User: The target is a DUF4265 domain-containing protein from Actinomycetaceae, and the binder is a 67-residue minibinder.

Target sequence: MRVYFPALSSDLGEEQISLRQAFVAVPSPDMGREDVEVLEDDAQVEAALASLILLRDAPTHAYARIVLATDIQTDAVPSGTGVLEVNNVRCDWNDVVAILADDGETSEQVRRVIEADDQDQADHAISDLWEFPLQWFDVSERDALRKILK

Starting binder: SEERREAMRRRLGMALLLMFALAELMRQPESEEEREEREEEVRELIAMLRKAFREARREMREEARAQ

Modelled complex:
């Protein structure tokens, strides 16, 4: 199943990825293809939000949303449909099929989100940032992405 | 409408600020027992706010497509 893990720029340089809560899209039986695509996007949005929360607690990292799209098999997913939380499941780089991340051109927009302290700052910062889609990187681009981000 | 889109942007910003504030609360030192109870409550609230953010964003996308 496709599981989306939030990440920090330091993970890109490490063999072992830190253990974090992740997200999976589990479609209901009556969803068509378009609804499934929307649900997958929703899971990526939740992972991107989680990456911003991680980054706020780790301000020495590059200002970028980073989401690892992984293919893993686990029985740790709770029953149900929608965007579900996956806990206590570690991924490694062999599981990662894509890195969904900001490419450095949005670092100022990410910084404004991280540093927002009031409603007006938050409204503008998050609206501006979400106009930029995450970029898709192959896992082989991991080192290049790390250098672009820092 | 522009008024509806602005309201949805405010929902996004509010959810973000609340998630940041709750994450900061989890870092404050307290007794072991109080920390465990607070962490569970804060995790539940953060999960709820992430869902609200996602729903508001979806509503904005659906409204944009209808126009």
């Amino acid at each position: 199943m496709r599981v989306y893990f939030p990440a920090l720029s330091s993970d890109l340089g490490e063999e072992q990825i830190s253990l974090r809560q992740a997200f999976v899209a589990v479609p209901s039986p009556d969803m068509g293809r378009e609804d499934v695509e929307v649900l997958e996007d929703d899971a990526q949005v939740e992972a991107a939000l989680a990456s911003l929360i991680l980054l706020r607690d780790a301000p020495t990292h590059a200002y970028a949303r980073i989401v690892l799209a992984t293919d893993i098999q686990t029985d740790a997913v709770p029953s149900g449909t929608g965007v579900l939380e996956v806990n206590n499941v570690r991924c490694d780089w062999n599981d990662v099929v894509a890195i969904l991340a900001d490419d450095g051109e949005t670092s100022e927009q990410v910084r404004r989100v991280i540093e927002a302290d009031d409603q007006d700052q938050a409204d503008h910062a998050i609206s501006d940032l979400w106009e930029f889609p995450l970029q898709w990187f192959d896992v082989s681009e991991r080192d290049a992405l790390r250098k672009i981000l820092k | 409408s522009e008024e509806r889109r602005e309201a949805m942007r405010r929902r996004l910003g509010m959810a973000l600020l609340l998630m940041f504030a709750l994450a900061e609360l989890m870092r404050q030192p307290e007794s072991e027992e109080e920390r465990e109870e607070r962490e569970e409550e804060v995790r539940e609230l953060i999960a709820m706010l992430r869902k609200a953010f996602r729903e508001a964003r979806r509503e904005m996308r659906e409204e944009a497509r209808a126009q």

What is the site like?

Reply: It is mostly helical. Target residues V45, L49, I53, V113, I114, I126 and W130 form a hydrophobic surface, bordered by acidic residues such as D42, E46, D57, E85 and D123. The binder lays two helices across it. The structures here are computed, so read every effect on binding as predicted rather than measured. Each design is compared with the reference, the best so far, beginning with your starting binder.

User: What happens with K to R at position 51 and R to Q at position 61?

Reply: The prediction is about level, so the reference stays. On the binder's second helix, either side chain at 51 only grazes target E46. Q61 gives up a salt bridge with target D41, which suggests that this pairing contributes little.

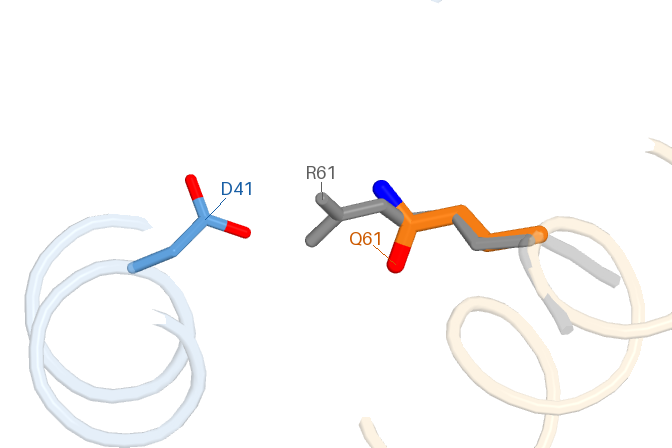
R to Q at position 61 beside target D41, with the old side chain gray, the new one orange and target residues blue. Throughout, dashed lines are the polar contacts of just the one model drawn; a bond that most other predictions lack is treated as absent in the text.

User: And L to M at position 16 with L to V at position 17?

Reply: This design comes out behind in the prediction. In the reference's first helix, L16 rests against target V113 and I126, and L17 against target D118 and A122. The variant cannot be placed reliably. Leucine's shape may fit better, though either substitution could be responsible.

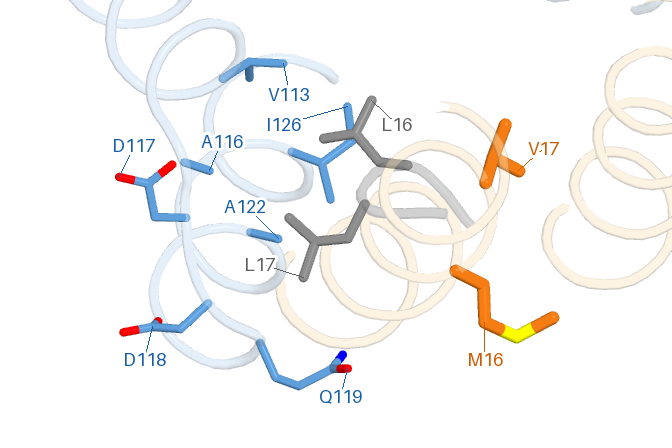
L to M at position 16 and L to V at position 17, overlaid on the earlier pose near target V113, D118, A122 and I126.

User: What about F to A at position 53 and R to N at position 58?

Reply: The prediction puts it behind. Binder F53 sits among target V45, L49, I126 and W130, while binder R58 touches target V38 and pairs with D42. No dependable pose emerges, but losing both a large hydrophobic ring and a complementary charge is a plausible cause.

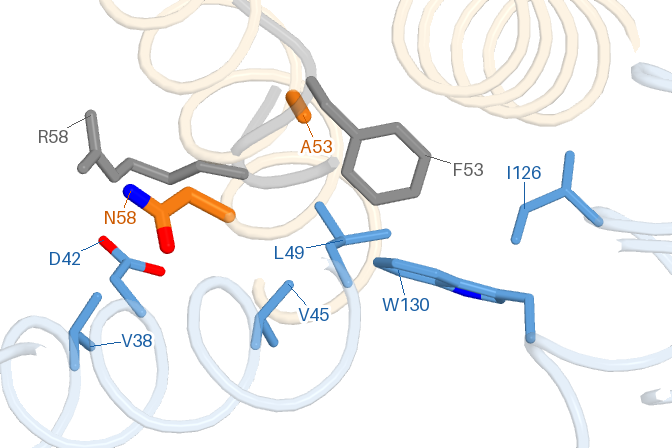
F to A at position 53 and R to N at position 58, with target V38, D42, V45, L49, I126 and W130.

User: How does G to W at position 13 fare?

Reply: It falls behind in the prediction. Binder G13, on the first helix, lies just within reach of target Q119, A122, D123 and I126. Tryptophan probably needs more room than that gap offers, although the variant's placement is too uncertain to show a clash.

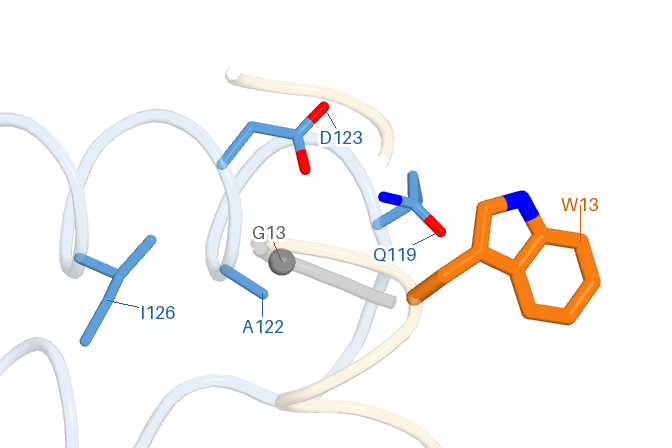
G to W at position 13, overlaid on the earlier pose beside target Q119, A122, D123 and I126.

User: What does R to A at position 54 do?

Reply: It comes out ahead in the prediction and becomes the reference. Binder R54 forms salt bridges with target D42 and E46 and touches V83, whereas alanine merely brushes target D42 and V45. However, binder K51 now pairs with target E46 and hydrogen-bonds to the V83 backbone. Removing the bulky arginine may let its neighbor settle in, outweighing both those bridges and the lost contacts of binder R9 with target S127 and binder L16 with target I126.

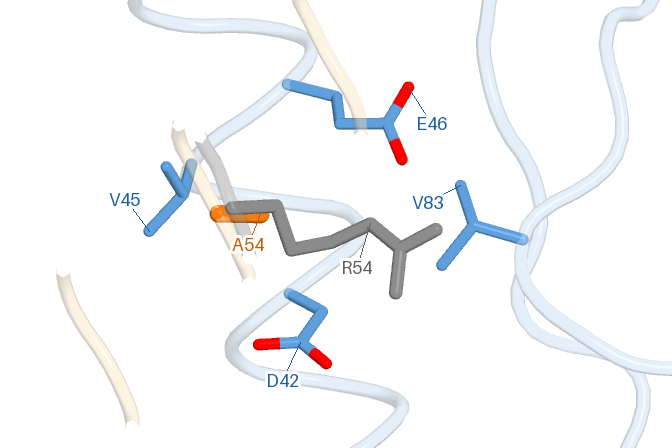
R to A at position 54, with target D42, V45, E46 and V83.

User: How about R to H at position 10 and A to Q at position 47?

Reply: They make no clear predicted difference and are not kept. Binder H10 retains the backbone hydrogen bond to target Q119 and adds a hydrogen bond to D123, while binder Q47 meets target E85 more fully than alanine. Among other shifts, binder R57 loses target D41 and V45, so gains and losses may cancel.

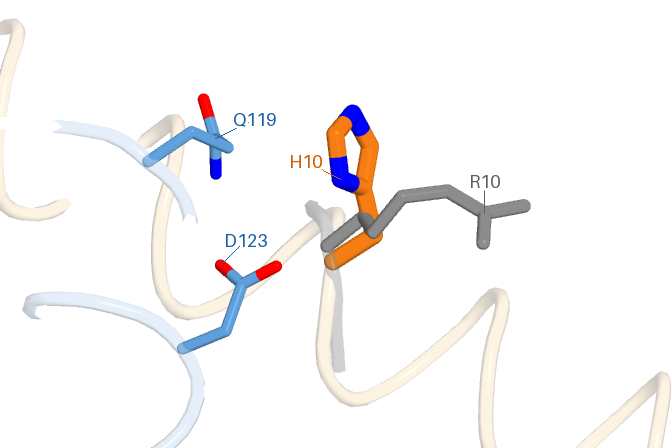
R to H at position 10, with target Q119 and D123.

User: And S to D at position 31 with R to A at position 57?

Reply: The pair moves ahead in the prediction, and both carry forward. Binder position 31, in the loop, has no lasting target contact either way. Binder R57 bridges to target D41 and lies against V45 and W130; alanine only skims W130. Meanwhile, binder R9 and L16 regain target S127 and I126, respectively. Less bulk may help the helices seat, but neither substitution is tested alone.

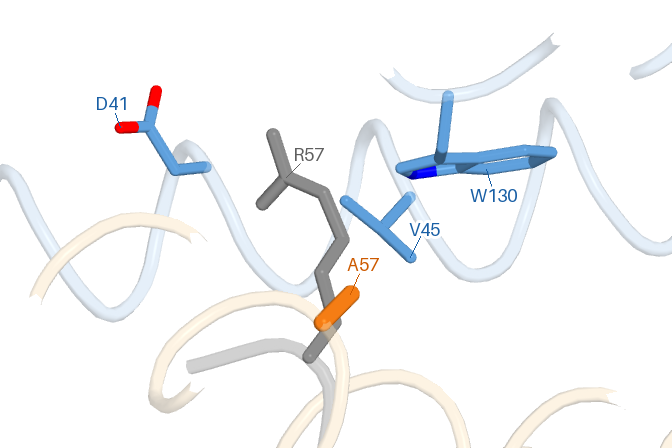
R to A at position 57, with target D41, V45 and W130.

User: What follows from L to R at position 12, P to I at position 29 and E to L at position 63?

Reply: This design comes out ahead in the prediction, making it the reference. Where binder L12 hardly reaches target I126, arginine lies against it and hydrogen-bonds to S127, using both its hydrocarbon stem and polar tip. Binder R9 loses target S127, and binder L16 loses target V113. Positions 29 and 63 have no stable target contact but could affect the binder's fold, so the credit belongs to the set.

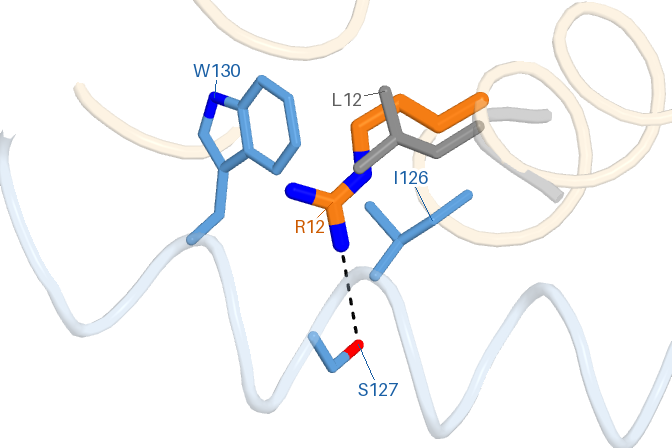
L to R at position 12, with target I126, S127 and W130.

User: What about R to K at position 50 and F to M at position 53?

Reply: The prediction leaves it far behind. Binder K50 still touches target F23 and L49 but lacks arginine's salt bridges to E46 and E85. Binder M53 keeps most of phenylalanine's partners but misses target V45, and binder R12 and L16 lose target I126. Preserving charge and hydrophobicity seems insufficient without the same reach and shape.

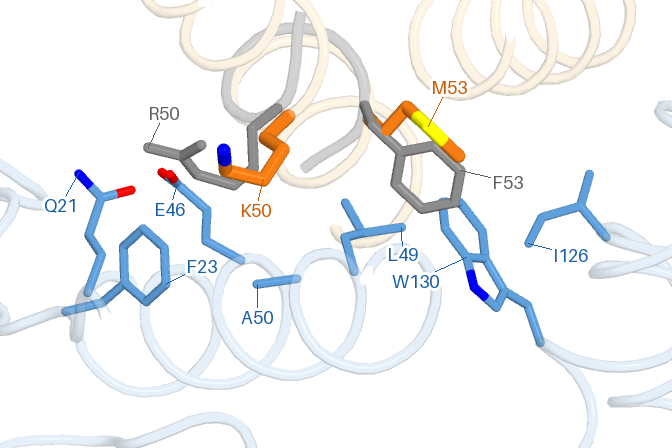
R to K at position 50 and F to M at position 53, with target F23, E46, L49, I126 and W130.

User: Suppose the design has M to N at position 14, R to V at position 50 and F to V at position 53?

Reply: It lands far behind in the prediction. In the reference, M14 touches target Q119, R50 bridges target E46 and E85, and F53 covers the hydrophobic patch. The variant has no trustworthy pose. Short, branched valines probably replace neither the charge nor the ring, and they also suit helices poorly.

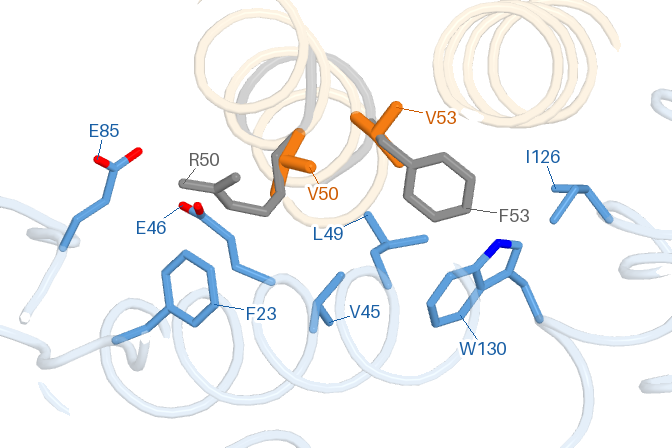
R to V at position 50 and F to V at position 53, with target F23, V45, E46, L49, E85 and W130.

User: And M to V at position 19 with F to L at position 20?

Reply: The predicted result is roughly a tie, leaving the reference unchanged. Binder V19 keeps target I53 but loses L49. Binder L20 keeps target R56 and I114 but loses I53 and V113, while binder L16 regains V113. This patch appears to tolerate smaller hydrophobic side chains.

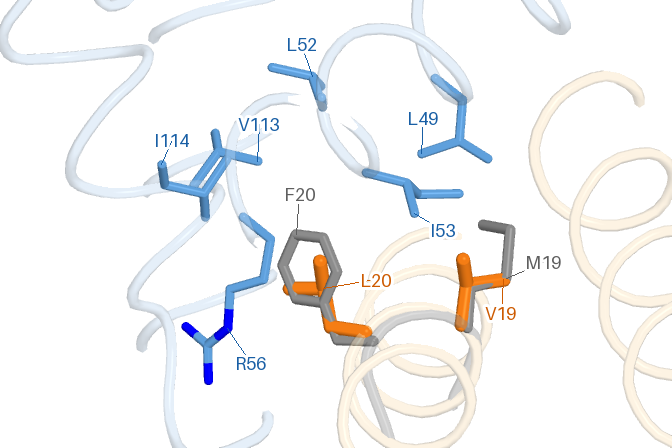
M to V at position 19 and F to L at position 20, with target L49, I53, R56, V113 and I114.

User: What does A to E at position 7 do?

Reply: It comes out about even in the prediction and is not retained. Neither side chain at this first-helix position steadily contacts the target, which fits that result.

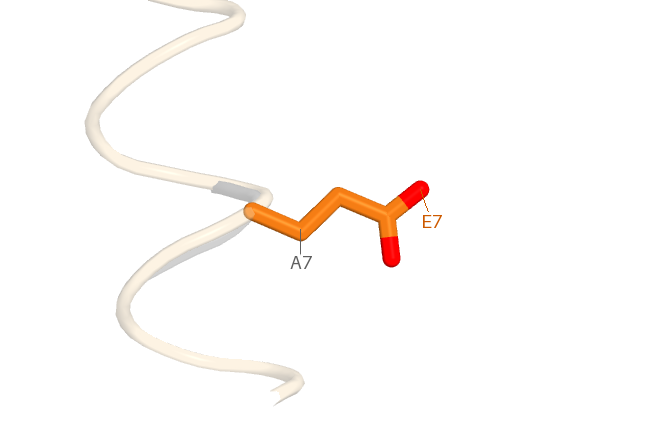
A to E at position 7, with no target residue near enough to draw.

User: How does L to K at position 17 fare?

Reply: It drops far behind in the prediction. Binder L17 nestles against target A116, D117, D118 and A122. Lysine keeps only D118 and A122, and binder A54 loses target V45. Despite the nearby acids, this spot seems to favor leucine's nonpolar shape, perhaps because partly burying a charge is costly.

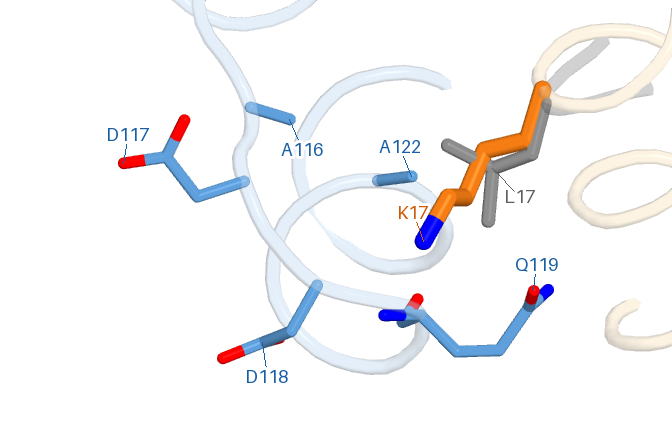
L to K at position 17, with target A116, D117, D118, Q119 and A122.

User: And R to N at position 27?

Reply: The prediction hardly moves, so R27 stays. Its salt bridge from the binder's first helix to target D57 becomes a hydrogen bond, suggesting that a neutral polar partner serves about as well.

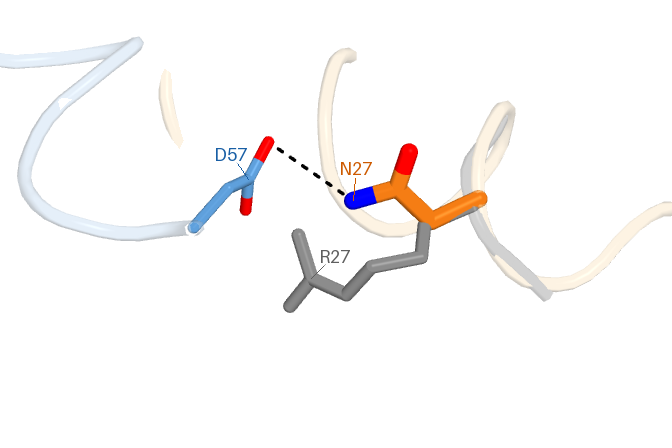
R to N at position 27 beside target D57.

User: What about F to W at position 20, R to K at position 38 and A to E at position 54?

Reply: Together they come out far behind in the prediction. Binder F20 fits among target I53, R56, V113 and I114, binder A54 meets target V45, and binder R38 has no regular target partner. Tryptophan might crowd its site, and glutamate might repel target D42 and E46. Without a reliable pose, both remain guesses.

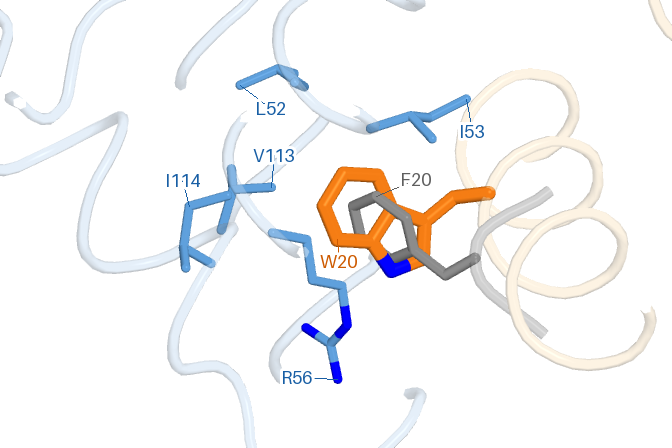
F to W at position 20, with target L52, I53, R56, V113 and I114.

User: What happens with K to E at position 51, F to H at position 53 and A to V at position 54?

Reply: This design trails far behind in the prediction. Binder E51 loses lysine's links to target E46 and V83 and brings like charges together. Binder H53 hydrogen-bonds to target W130 but loses V45, while the larger binder V54 touches target D42 and E46 as well as V45. Charge reversal, added polarity and crowding could each contribute.

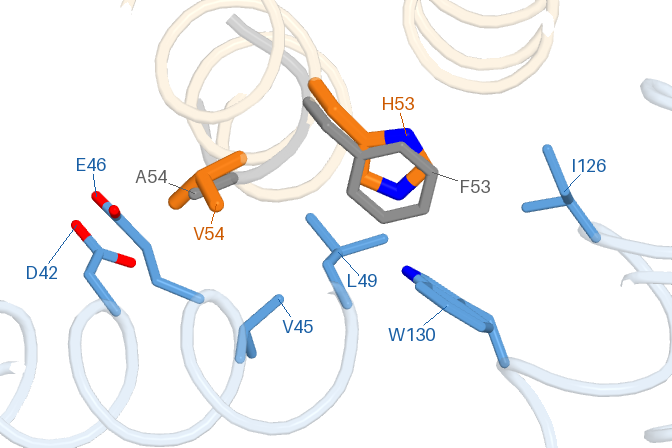
F to H at position 53 and A to V at position 54, with target D42, V45, E46, L49, I126 and W130.

User: And M to L at position 8 with I to M at position 46?

Reply: The prediction puts this design ahead, and it becomes the reference. On the binder's second helix, I46 scarcely reaches target I53, whereas the longer, flexible methionine settles against it. That added hydrophobic contact is a plausible cause. Position 8 has no persistent target contact before or after, though it could contribute indirectly.

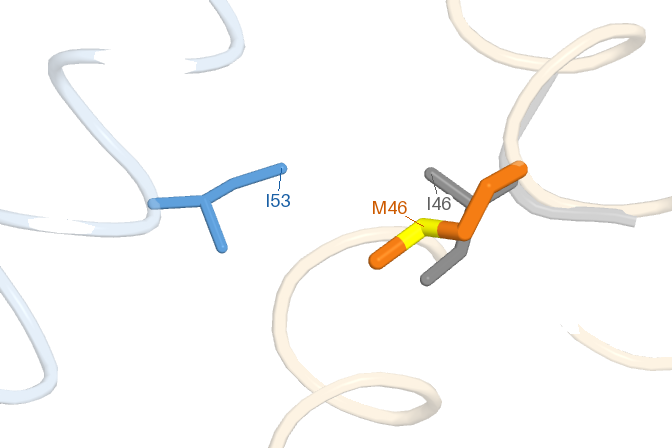
I to M at position 46 beside target I53.

User: How about R to K at position 10 and F to K at position 53?

Reply: It comes out far behind in the prediction. In the reference, R10 has a backbone hydrogen bond to target Q119 and salt bridges with D120 and D123, while F53 occupies the hydrophobic patch. The variant's position is uncertain. A charge in that patch is probably unfavorable, and lysine at 10 may reproduce arginine's contacts poorly.

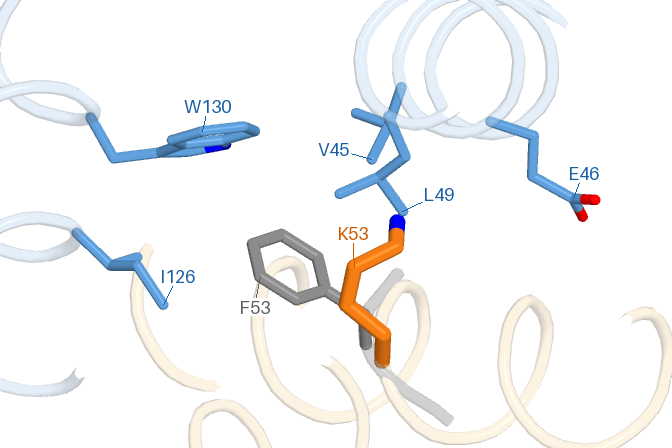
F to K at position 53, overlaid on the earlier pose near target V45, E46, L49, I126 and W130.

User: Which design is best overall?

Reply: It is the one carrying L8, R12, I29, D31, M46, A54, A57 and L63. It comes out far ahead of the start in the prediction, with a confidently modeled interface.

Final binder: SEERREALRRRRGMALLLMFALAELMRQIEDEEEREEREEEVRELMAMLRKAFAEAAREMRELARAQ

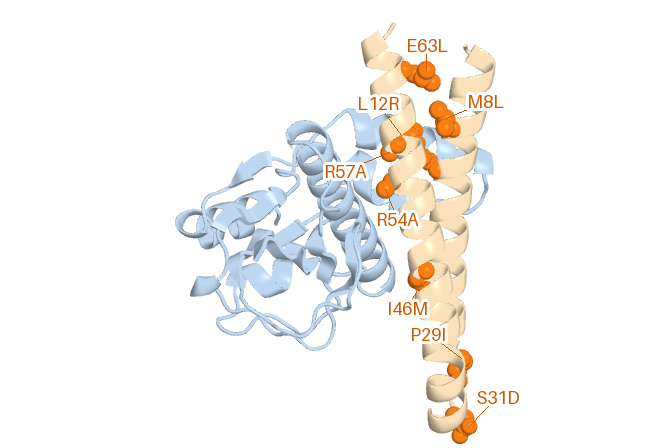
The final complex, with the target pale blue, the binder pale orange and side chains that differ from the start as orange spheres.

User: What does this target want from a binder?

Reply: The predictions favor a closely fitted hydrophobic center: binder F53 against target V45, L49, I126 and W130, binder L17 beside target A122, and binder L16, M19, F20 and M46 extending the nonpolar surface. Every design replacing F53 falls behind, though always alongside other substitutions.

Around that center, they favor positive side chains: binder R50 and K51 by target E46, binder R10 by target D120 and D123, binder R58 by target D42, and binder R12 reaching target S127. Yet salt bridges are not always worth their bulk, since the favored design has alanine at 54 and 57. Binder positions 19 and 20 tolerate smaller hydrophobic residues, and 27 and 61 neutral polar ones.

The predictions argue against a bulky residue at binder position 13 and lysine at 17. Less directly, from combined substitutions, they discourage replacing F53 or R50, enlarging F20, or putting acidic residues at 51 or 54 opposite the target's acidic rim.